The target was a bacterial DJ-1 family protein.

Target sequence: MVYIILGKGFEPVEAIAPCDILRRGGVDVKLAGIGGKTVEAAHGVTVAADCTVEEIDQNALEMIVLPGGLGGVESILGCQAALDAVKRAWDGGKYVAAICAGPTVLAKLGITAGRRATCYPGCETQMPGTEYTPVQAQQDGKLITGQAPGASFAFGLKLLAALRGEQTAADVAEGMVIRG

Starting minibinder sequence: GLREQAARIERLHAELQRRVNRLNARAERRRREGELREGRRVQDAADFFGFLLRLLQSVFARAQAEPSPGKRAEAYRTVIEGLQRDLAAIRAFE

Backbone model:
Amino acid sequence: MVYIILGKGFEPVEAIAPCDILRRGGVDVKLAGIGGKTVEAAHGVTVAADCTVEEIDQNALEMIVLPGGLGGVESILGCQAALDAVKRAWDGGKYVAAICAGPTVLAKLGITAGRRATCYPGCETQMPGTEYTPVQAQQDGKLITGQAPGASFAFGLKLLAALRGEQTAADVAEGMVIRG
Amino acid sequence: GLREQAARIERLHAELQRRVNRLNARAERRRREGELREGRRVQDAADFFGFLLRLLQSVFARAQAEPSPGKRAEAYRTVIEGLQRDLAAIRAFE
Repeated sequence: MVYIILGKGFEPVEAIAPCDILRRGGVDVKLAGIGGKTVEAAHGVTVAADCTVEEIDQNALEMIVLPGGLGGVESILGCQAALDAVKRAWDGGKYVAAICAGPTVLAKLGITAGRRATCYPGCETQMPGTEYTPVQAQQDGKLITGQAPGASFAFGLKLLAALRGEQTAADVAEGMVIRG
Repeated sequence: GLREQAARIERLHAELQRRVNRLNARAERRRREGELREGRRVQDAADFFGFLLRLLQSVFARAQAEPSPGKRAEAYRTVIEGLQRDLAAIRAFE
């Protein structure tokens, strides 16, 4: 099970594109809302989540994904249940992923220190001890990061490759007509 | 020293905050003038730099609570470097 955590103000493309890609690849994905199952994204979009962050099943979890969006990241930082879920997943040897401003949450939890990661340009100032890489998607073991909204497809494909292998990711990319 | 670094952080933070405030005011002005796309572009920048400033405030507060002078000095250096980079970026945006 992959959980994507949605806080008010999340960047919709950074949540929905990975969700779409992972589900096409045969991965079970739940959108987990902060404060309820009706979550207002940035840019005037409202999303119905599948569950709340308190309902995350740590025993079924294989990956947690943190979208960006300045409001969404601040919502996650203000939600102890979300922070605990991420830290517990990481300490349990599970995949932890974040995109755009989302990697700043992982840095606050001490997850990115001593590792390679990408983030929205400028956010690296909030990630002391992290080896910033200006790439669309970066993997360092169980840590996977995406750069920005425009990297959402590359990020989603890297998540899928990590969970189901490169061939499955390539097949989904072809079926979605992803170029590049 | 640590006191000089902290004073420098406070000055850089105040300067960045003033520039964020100016971007917010500029975004509002463009919106009132009917320049909605430019208003949104400027508001997005104000929101981004405001977010970075709030995160650096949190890092600074944690650094102030660090009892080790060596670790505290290192943390202050990180905050200074972050504020300097953010100031350069907001100036280039302006």

All structures and binding effects described here were predicted by computation, not measured.

## Mutant 1: Leu55Met

Checked in silico, the binder swap Leu55Met looked neutral, and the starting design remained the reference, the best design so far. On the binder's second helix, leucine had rested against target Thr104 and Gln126. Methionine kept Gln126 and traded Thr104 for Leu77, suggesting that either hydrophobic chain could serve here.

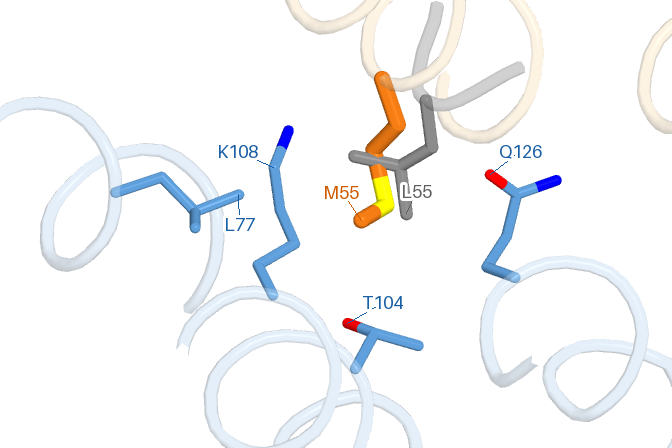
Leu55Met, with the old side chain in gray, the new in orange, and target Leu77, Thr104, Lys108 and Gln126 in blue. Here and below, any dashes link polar atoms that lie close in one sampled model; some don't hold up in repeat predictions, and the text doesn't count them.

## Mutant 2: Leu52Phe/Asp86Glu

The binder was altered by Leu52Phe/Asp86Glu, and its predicted grip loosened. Leu52, on the second helix, had lain against target Gly122 and Cys123 and made a backbone hydrogen bond to Gln126; Asp86, on the third, had only grazed Gly122 and Thr125. The mutant could not be placed reliably, and neither enlargement could be blamed alone.

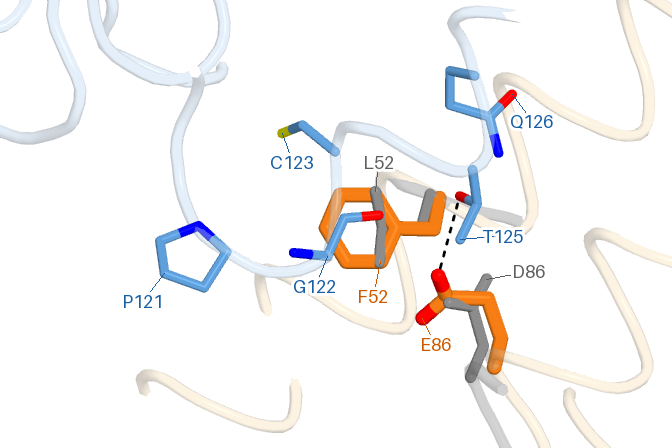
Leu52Phe/Asp86Glu beside target Pro121, Gly122, Cys123, Thr125 and Gln126.

## Mutant 3: Leu52Tyr

Set against the reference, the Leu52Tyr mutant was inferior in computed binding. No dependable arrangement emerged to replace leucine's fit against target Gly122 and Cys123. A rigid aromatic ring was perhaps too bulky so near the target's backbone.

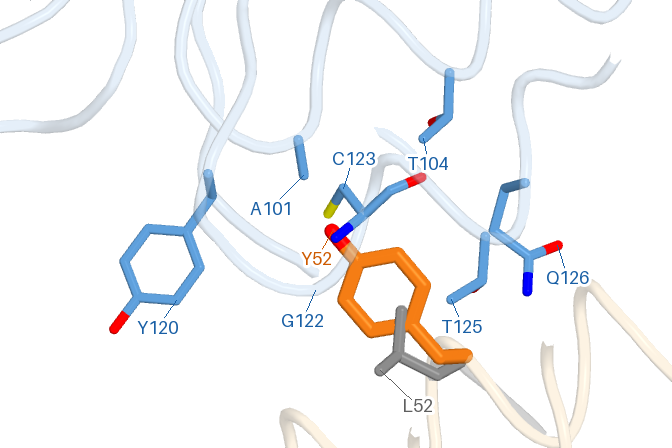
Leu52Tyr, overlaid on the reference pose, near target Tyr120, Gly122, Cys123 and Gln126.

## Mutant 4: Arg54Glu

Carrying Arg54Glu, the binder formed a weaker predicted interaction than the reference did. Arg54 had reached from the second helix to form a salt bridge with target Glu74. The mutant's placement was uncertain, but reversing the charge plausibly turned attraction into repulsion.

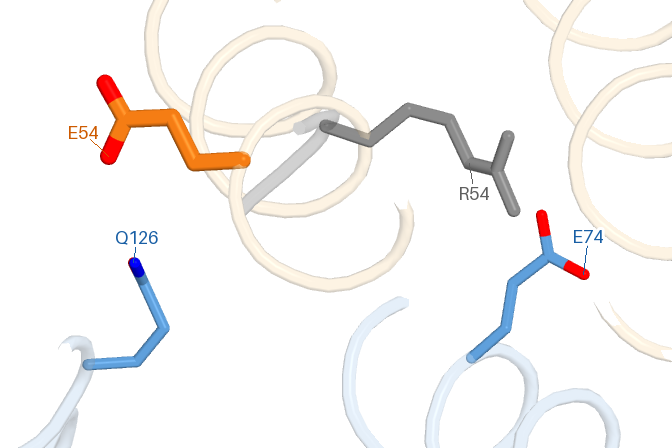
Arg54Glu with target Glu74 and Gln126.

## Mutant 5: Phe51Arg/Leu52His

With Phe51Arg/Leu52His, predicted affinity fell far below that of the reference. The binder's Phe51 had nestled among target Leu70, Val73, Glu74 and Ala101, and the mutant found no convincing pose. Burying a charge in that largely nonpolar patch was probably costly, although the histidine replacing Leu52 may have shared the blame.

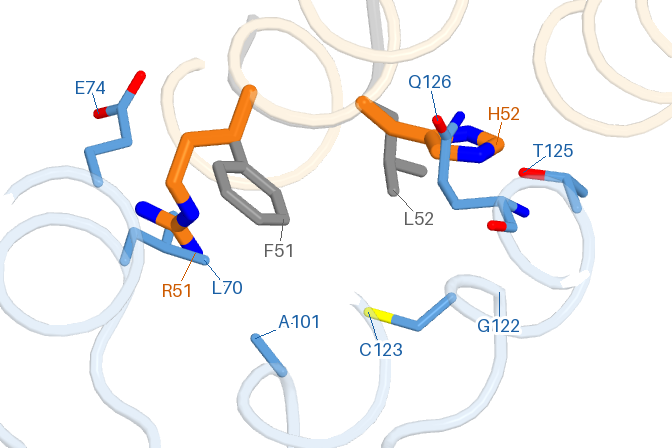
Phe51Arg/Leu52His, overlaid on the reference pose, near target Leu70, Glu74, Ala101, Gly122 and Cys123.

## Mutant 6: Arg40Met/Arg54Val

Arg40Met/Arg54Val rendered the binder less potent in modelled binding. These second-helix arginines had supplied a hydrogen bond to target His43 and the salt bridge to Glu74, respectively. Nonpolar replacements were ill suited to either role, but the mutant's geometry was unresolved and the two effects could not be separated.

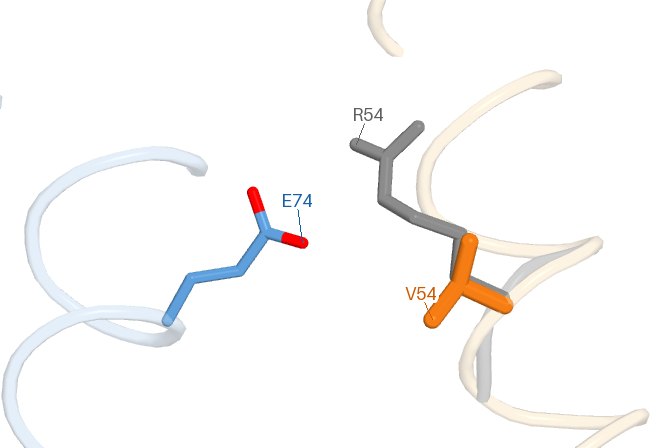
Arg54Val, overlaid on the reference pose, opposite target Glu74.

## Mutant 7: Leu55Glu/Leu56Tyr

Tested in silico, Leu55Glu/Leu56Tyr looked like a large downgrade. Both binder leucines had touched target Gln126, with Leu55 also meeting Thr104, and the mutant gave no trustworthy complex. A carboxylate may have been hard to bury where leucine and methionine had served, and the tyrosine may have added crowding.

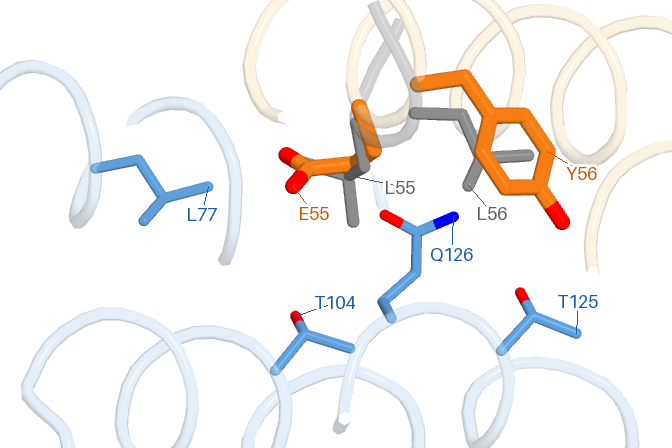
Leu55Glu/Leu56Tyr, overlaid on the reference pose, near target Leu77, Thr104, Thr125 and Gln126.

## Mutant 8: Phe51Ile/Leu52Phe

Altering the binder by Phe51Ile/Leu52Phe loosened its predicted hold. The pair in effect moved a ring from the patch around target Leu70 and Val73 to the position facing Gly122 and Cys123, leaving the binding mode in doubt. Since both positions stayed hydrophobic, shape appeared to matter as well as nonpolar character.

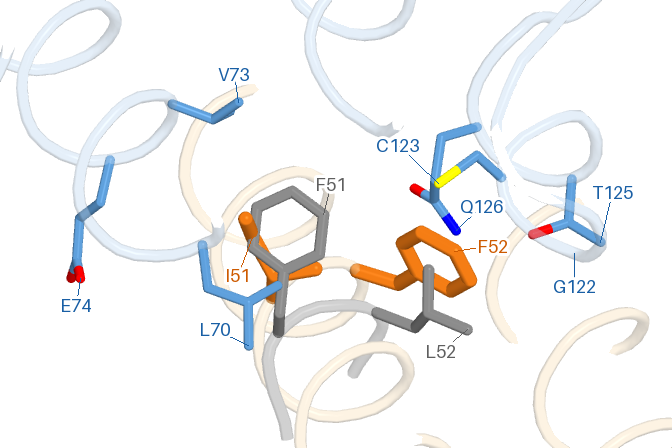
Phe51Ile/Leu52Phe with target Leu70, Val73, Glu74, Gly122 and Cys123.

## Mutant 9: Val59Trp

Compared with the reference, the Val59Trp mutant was far superior in predicted binding. Valine, on the second helix, had scarcely reached target Gln126. Tryptophan lay against Ala107, Lys108 and Pro128 and hydrogen-bonded to the Gln126 backbone, while binder Leu55 gained packing and a backbone hydrogen bond with Lys108.

The indole apparently filled unused space between a target helix and loop, offering both a broad nonpolar face and an NH donor. This mutant became the reference.

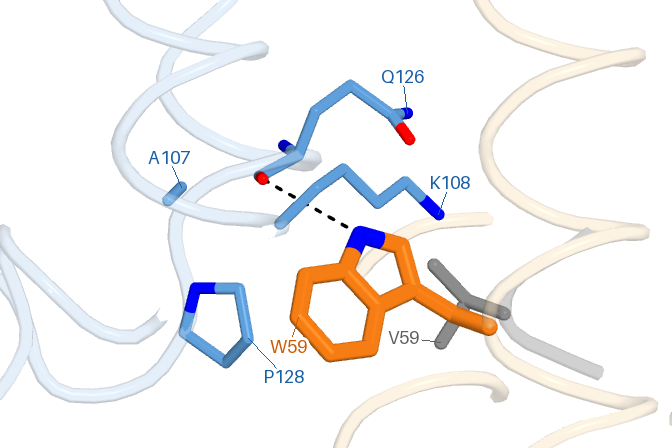
Val59Trp among target Ala107, Lys108, Gln126 and Pro128.

## Mutant 10: Arg62Asp/Arg85Lys

Carrying Arg62Asp/Arg85Lys, the binder formed a stronger computed interaction, and both swaps entered the reference. On the second helix, Arg62's hydrogen bond to the backbone of target Lys108 gave way to a salt bridge between Asp62 and that lysine. On the third, Lys85 kept arginine's contact with target Thr125 but lost its packing and salt bridge with Glu124. Binder Leu55 also lost its hydrogen bond to Lys108.

Better charge pairing at Lys108 may have outweighed these losses, though neither swap was tested alone.

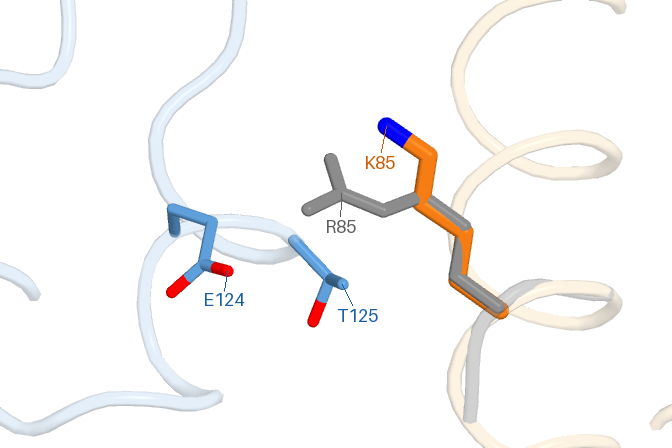
Arg85Lys beside target Glu124 and Thr125.

## Mutant 11: Trp59Tyr/Lys85Arg

With Trp59Tyr/Lys85Arg, predicted affinity diminished relative to the reference. Tyrosine still touched target Lys108 and Pro128 and hydrogen-bonded to the backbones of Lys108 and Gln126, but missed Ala107. Arg85 added a bond to the backbone of target Thr125, while binder Leu55, Leu56 and Asp86 each lost a contact. The new hydrogen bonds seemingly did not repay the poorer packing.

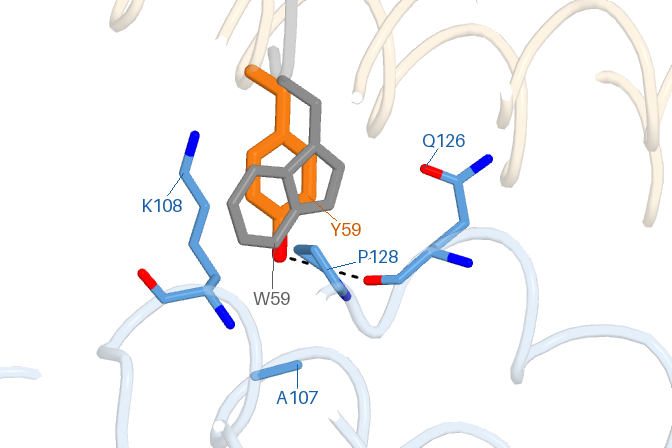
Trp59Tyr among target Ala107, Lys108, Gln126 and Pro128.

## Mutant 12: Arg54Tyr/Trp59Gln

Arg54Tyr/Trp59Gln rendered the binder far less potent in predicted binding. Tyr54 leaned on target Glu74 without the former salt bridge. Gln59 hydrogen-bonded to Gln126 but gave up Ala107, Lys108 and Pro128, and binder Leu52 and Leu55 lost contacts too. Removing a charge pair and the indole together probably explained the size of the drop.

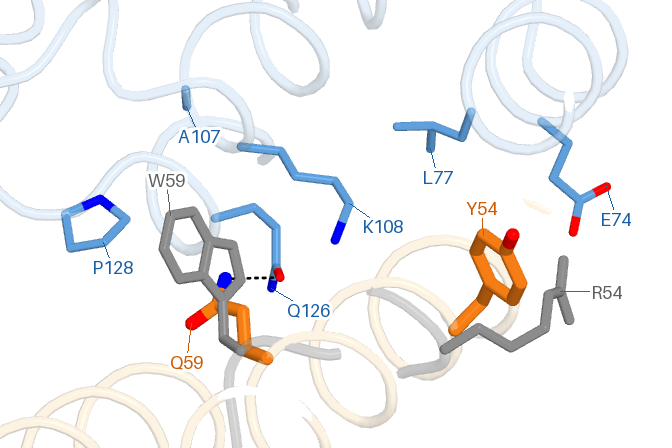
Arg54Tyr/Trp59Gln with target Glu74, Ala107, Lys108, Gln126 and Pro128.

## Mutant 13: Phe48Lys/Leu55Thr

Checked computationally, Phe48Lys/Leu55Thr looked like a severe downgrade. On the second helix, Phe48 had spanned target Leu70, Tyr120, Gly122 and Cys123, whereas lysine met only Tyr120. The shorter Thr55 kept Gln126 but lost Thr104 and Lys108. Although binder Leu52 regained contact with Gly122, the combined loss of hydrophobic coverage likely dominated.

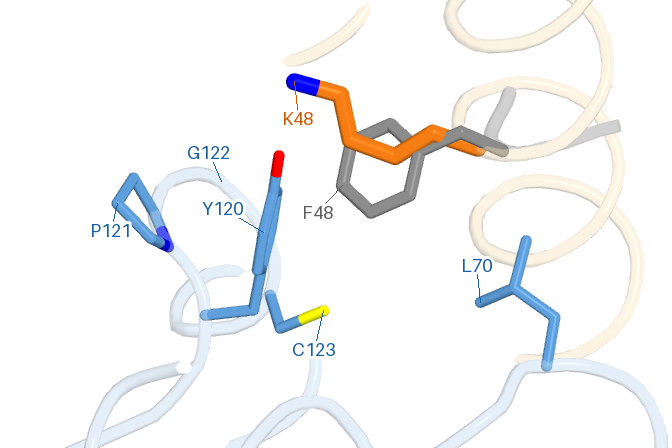
Phe48Lys near target Leu70, Tyr120, Pro121, Gly122 and Cys123.

## Mutant 14: Leu52Lys/Leu56Lys

The binder was altered by Leu52Lys/Leu56Lys, and its predicted grip stayed about as it was. Lys52 left target Cys123, kept its Gln126 contacts and hydrogen-bonded to the Gly122 backbone. Lys56 exchanged its Gln126 contacts for a bond to the Thr125 backbone. Flexible chains with donor tips could apparently make up for lost leucine packing, but the swaps were not carried forward.

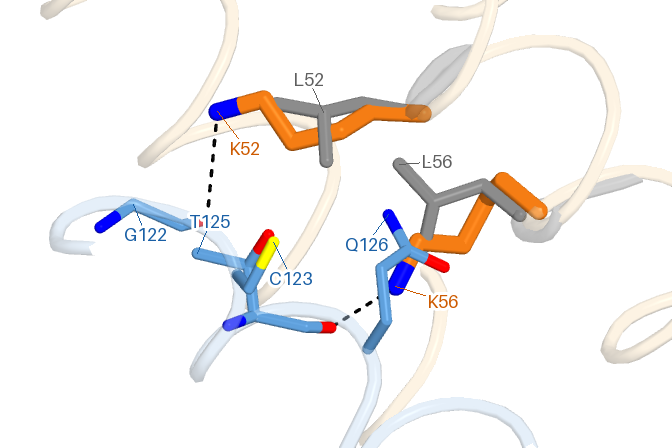
Leu52Lys/Leu56Lys beside target Gly122, Cys123, Thr125 and Gln126.

## Mutant 15: Leu83Ala/Ala89Asn

Set against the reference, Leu83Ala/Ala89Asn showed superior predicted binding and took its place. Neither third-helix position had been in steady contact with the target, and Ala83 and Asn89 merely brushed target Gln126 and Thr125, respectively. Binder Leu52, Leu56 and Asp86 each lost an interaction, so the contacts did not explain the gain.

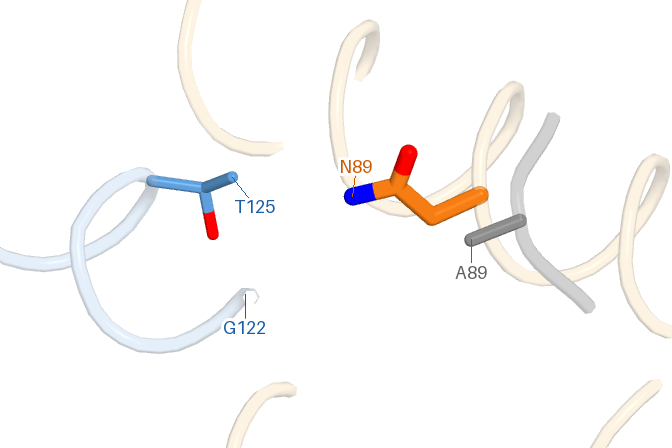
Ala89Asn near target Gly122 and Thr125.

## Mutant 16: Asp47Glu

Carrying Asp47Glu, the binder formed a modelled interaction that roughly matched the reference, which was retained. Both acids only skimmed target Leu70 from the second helix, so the extra methylene presumably had little to engage.

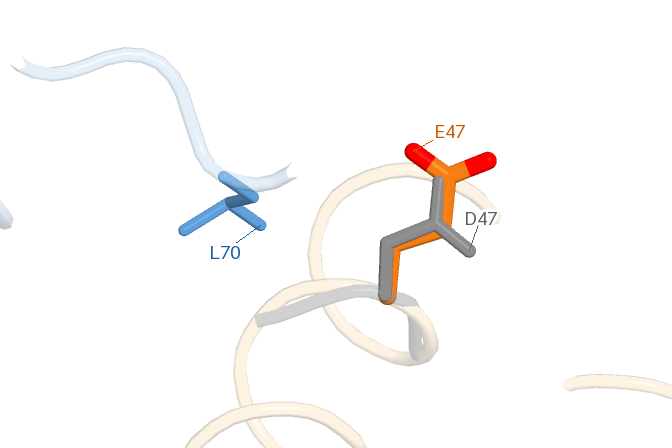
Asp47Glu beside target Leu70.

## Mutant 17: Asp47Trp/Phe51Leu

With Asp47Trp/Phe51Leu, predicted affinity fell below that of the reference. Trp47, like aspartate, hardly met target Leu70. Leu51 kept Val73 and Glu74 but lost Leu70 and Ala101, while binder Ser58 gained contact with Lys108. The missing phenyl ring was the likelier cause, though the pair did not isolate it.

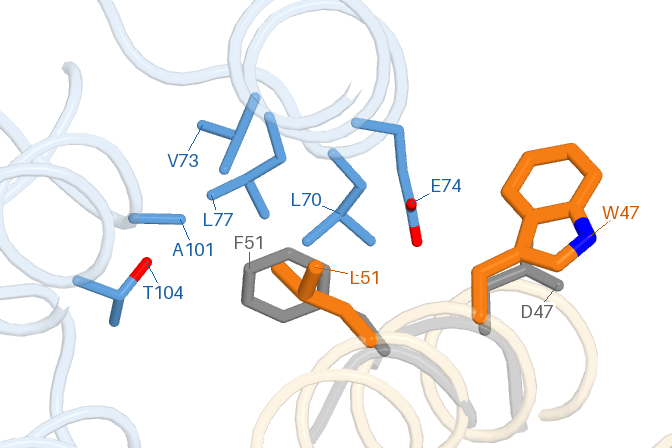
Asp47Trp/Phe51Leu with target Leu70, Val73, Glu74 and Ala101.

## The resulting design

Mutant 15 was the best overall. It carried Val59Trp/Arg62Asp/Leu83Ala/Arg85Lys/Ala89Asn, had a confidently modelled interface, and was predicted to bind far better than the start.

Final sequence: GLREQAARIERLHAELQRRVNRLNARAERRRREGELREGRRVQDAADFFGFLLRLLQSWFADAQAEPSPGKRAEAYRTVIEGAQKDLANIRAFE

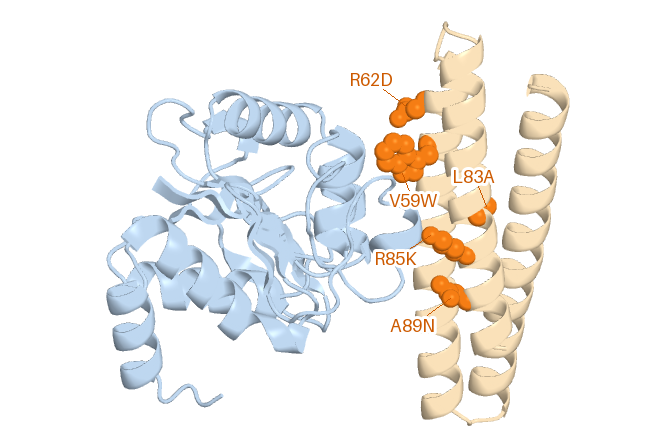
The final complex, with the target in pale blue, the binder in pale orange, and side chains that differ from the start as orange spheres.

## What the predictions favored

The binder's second helix carried most of the interface. The clearest preference was for tryptophan at 59, covering target Ala107, Lys108 and Pro128 while bonding to the Gln126 backbone. Paired swaps also pointed to phenylalanines at 48 and 51, around target Leu70. Leucine or methionine suited position 55, and complementary charges were favored, with Arg54 facing target Glu74 and, less certainly, Asp62 facing Lys108. In the final model, binder Ser58 also bonded to Lys108, and the third helix added Thr78 against target Pro128, Lys85 against Thr125, and hydrogen bonds from Asp86 to Thr125 and Gln126.

The predictions disfavored rings at binder position 52, where leucine or flexible lysine was accommodated, and the replacement of Arg54. On the evidence of paired swaps, they also argued against giving up the phenyl rings at 48 and 51, placing an acidic or short polar residue at 55, or shrinking the tryptophan at 59.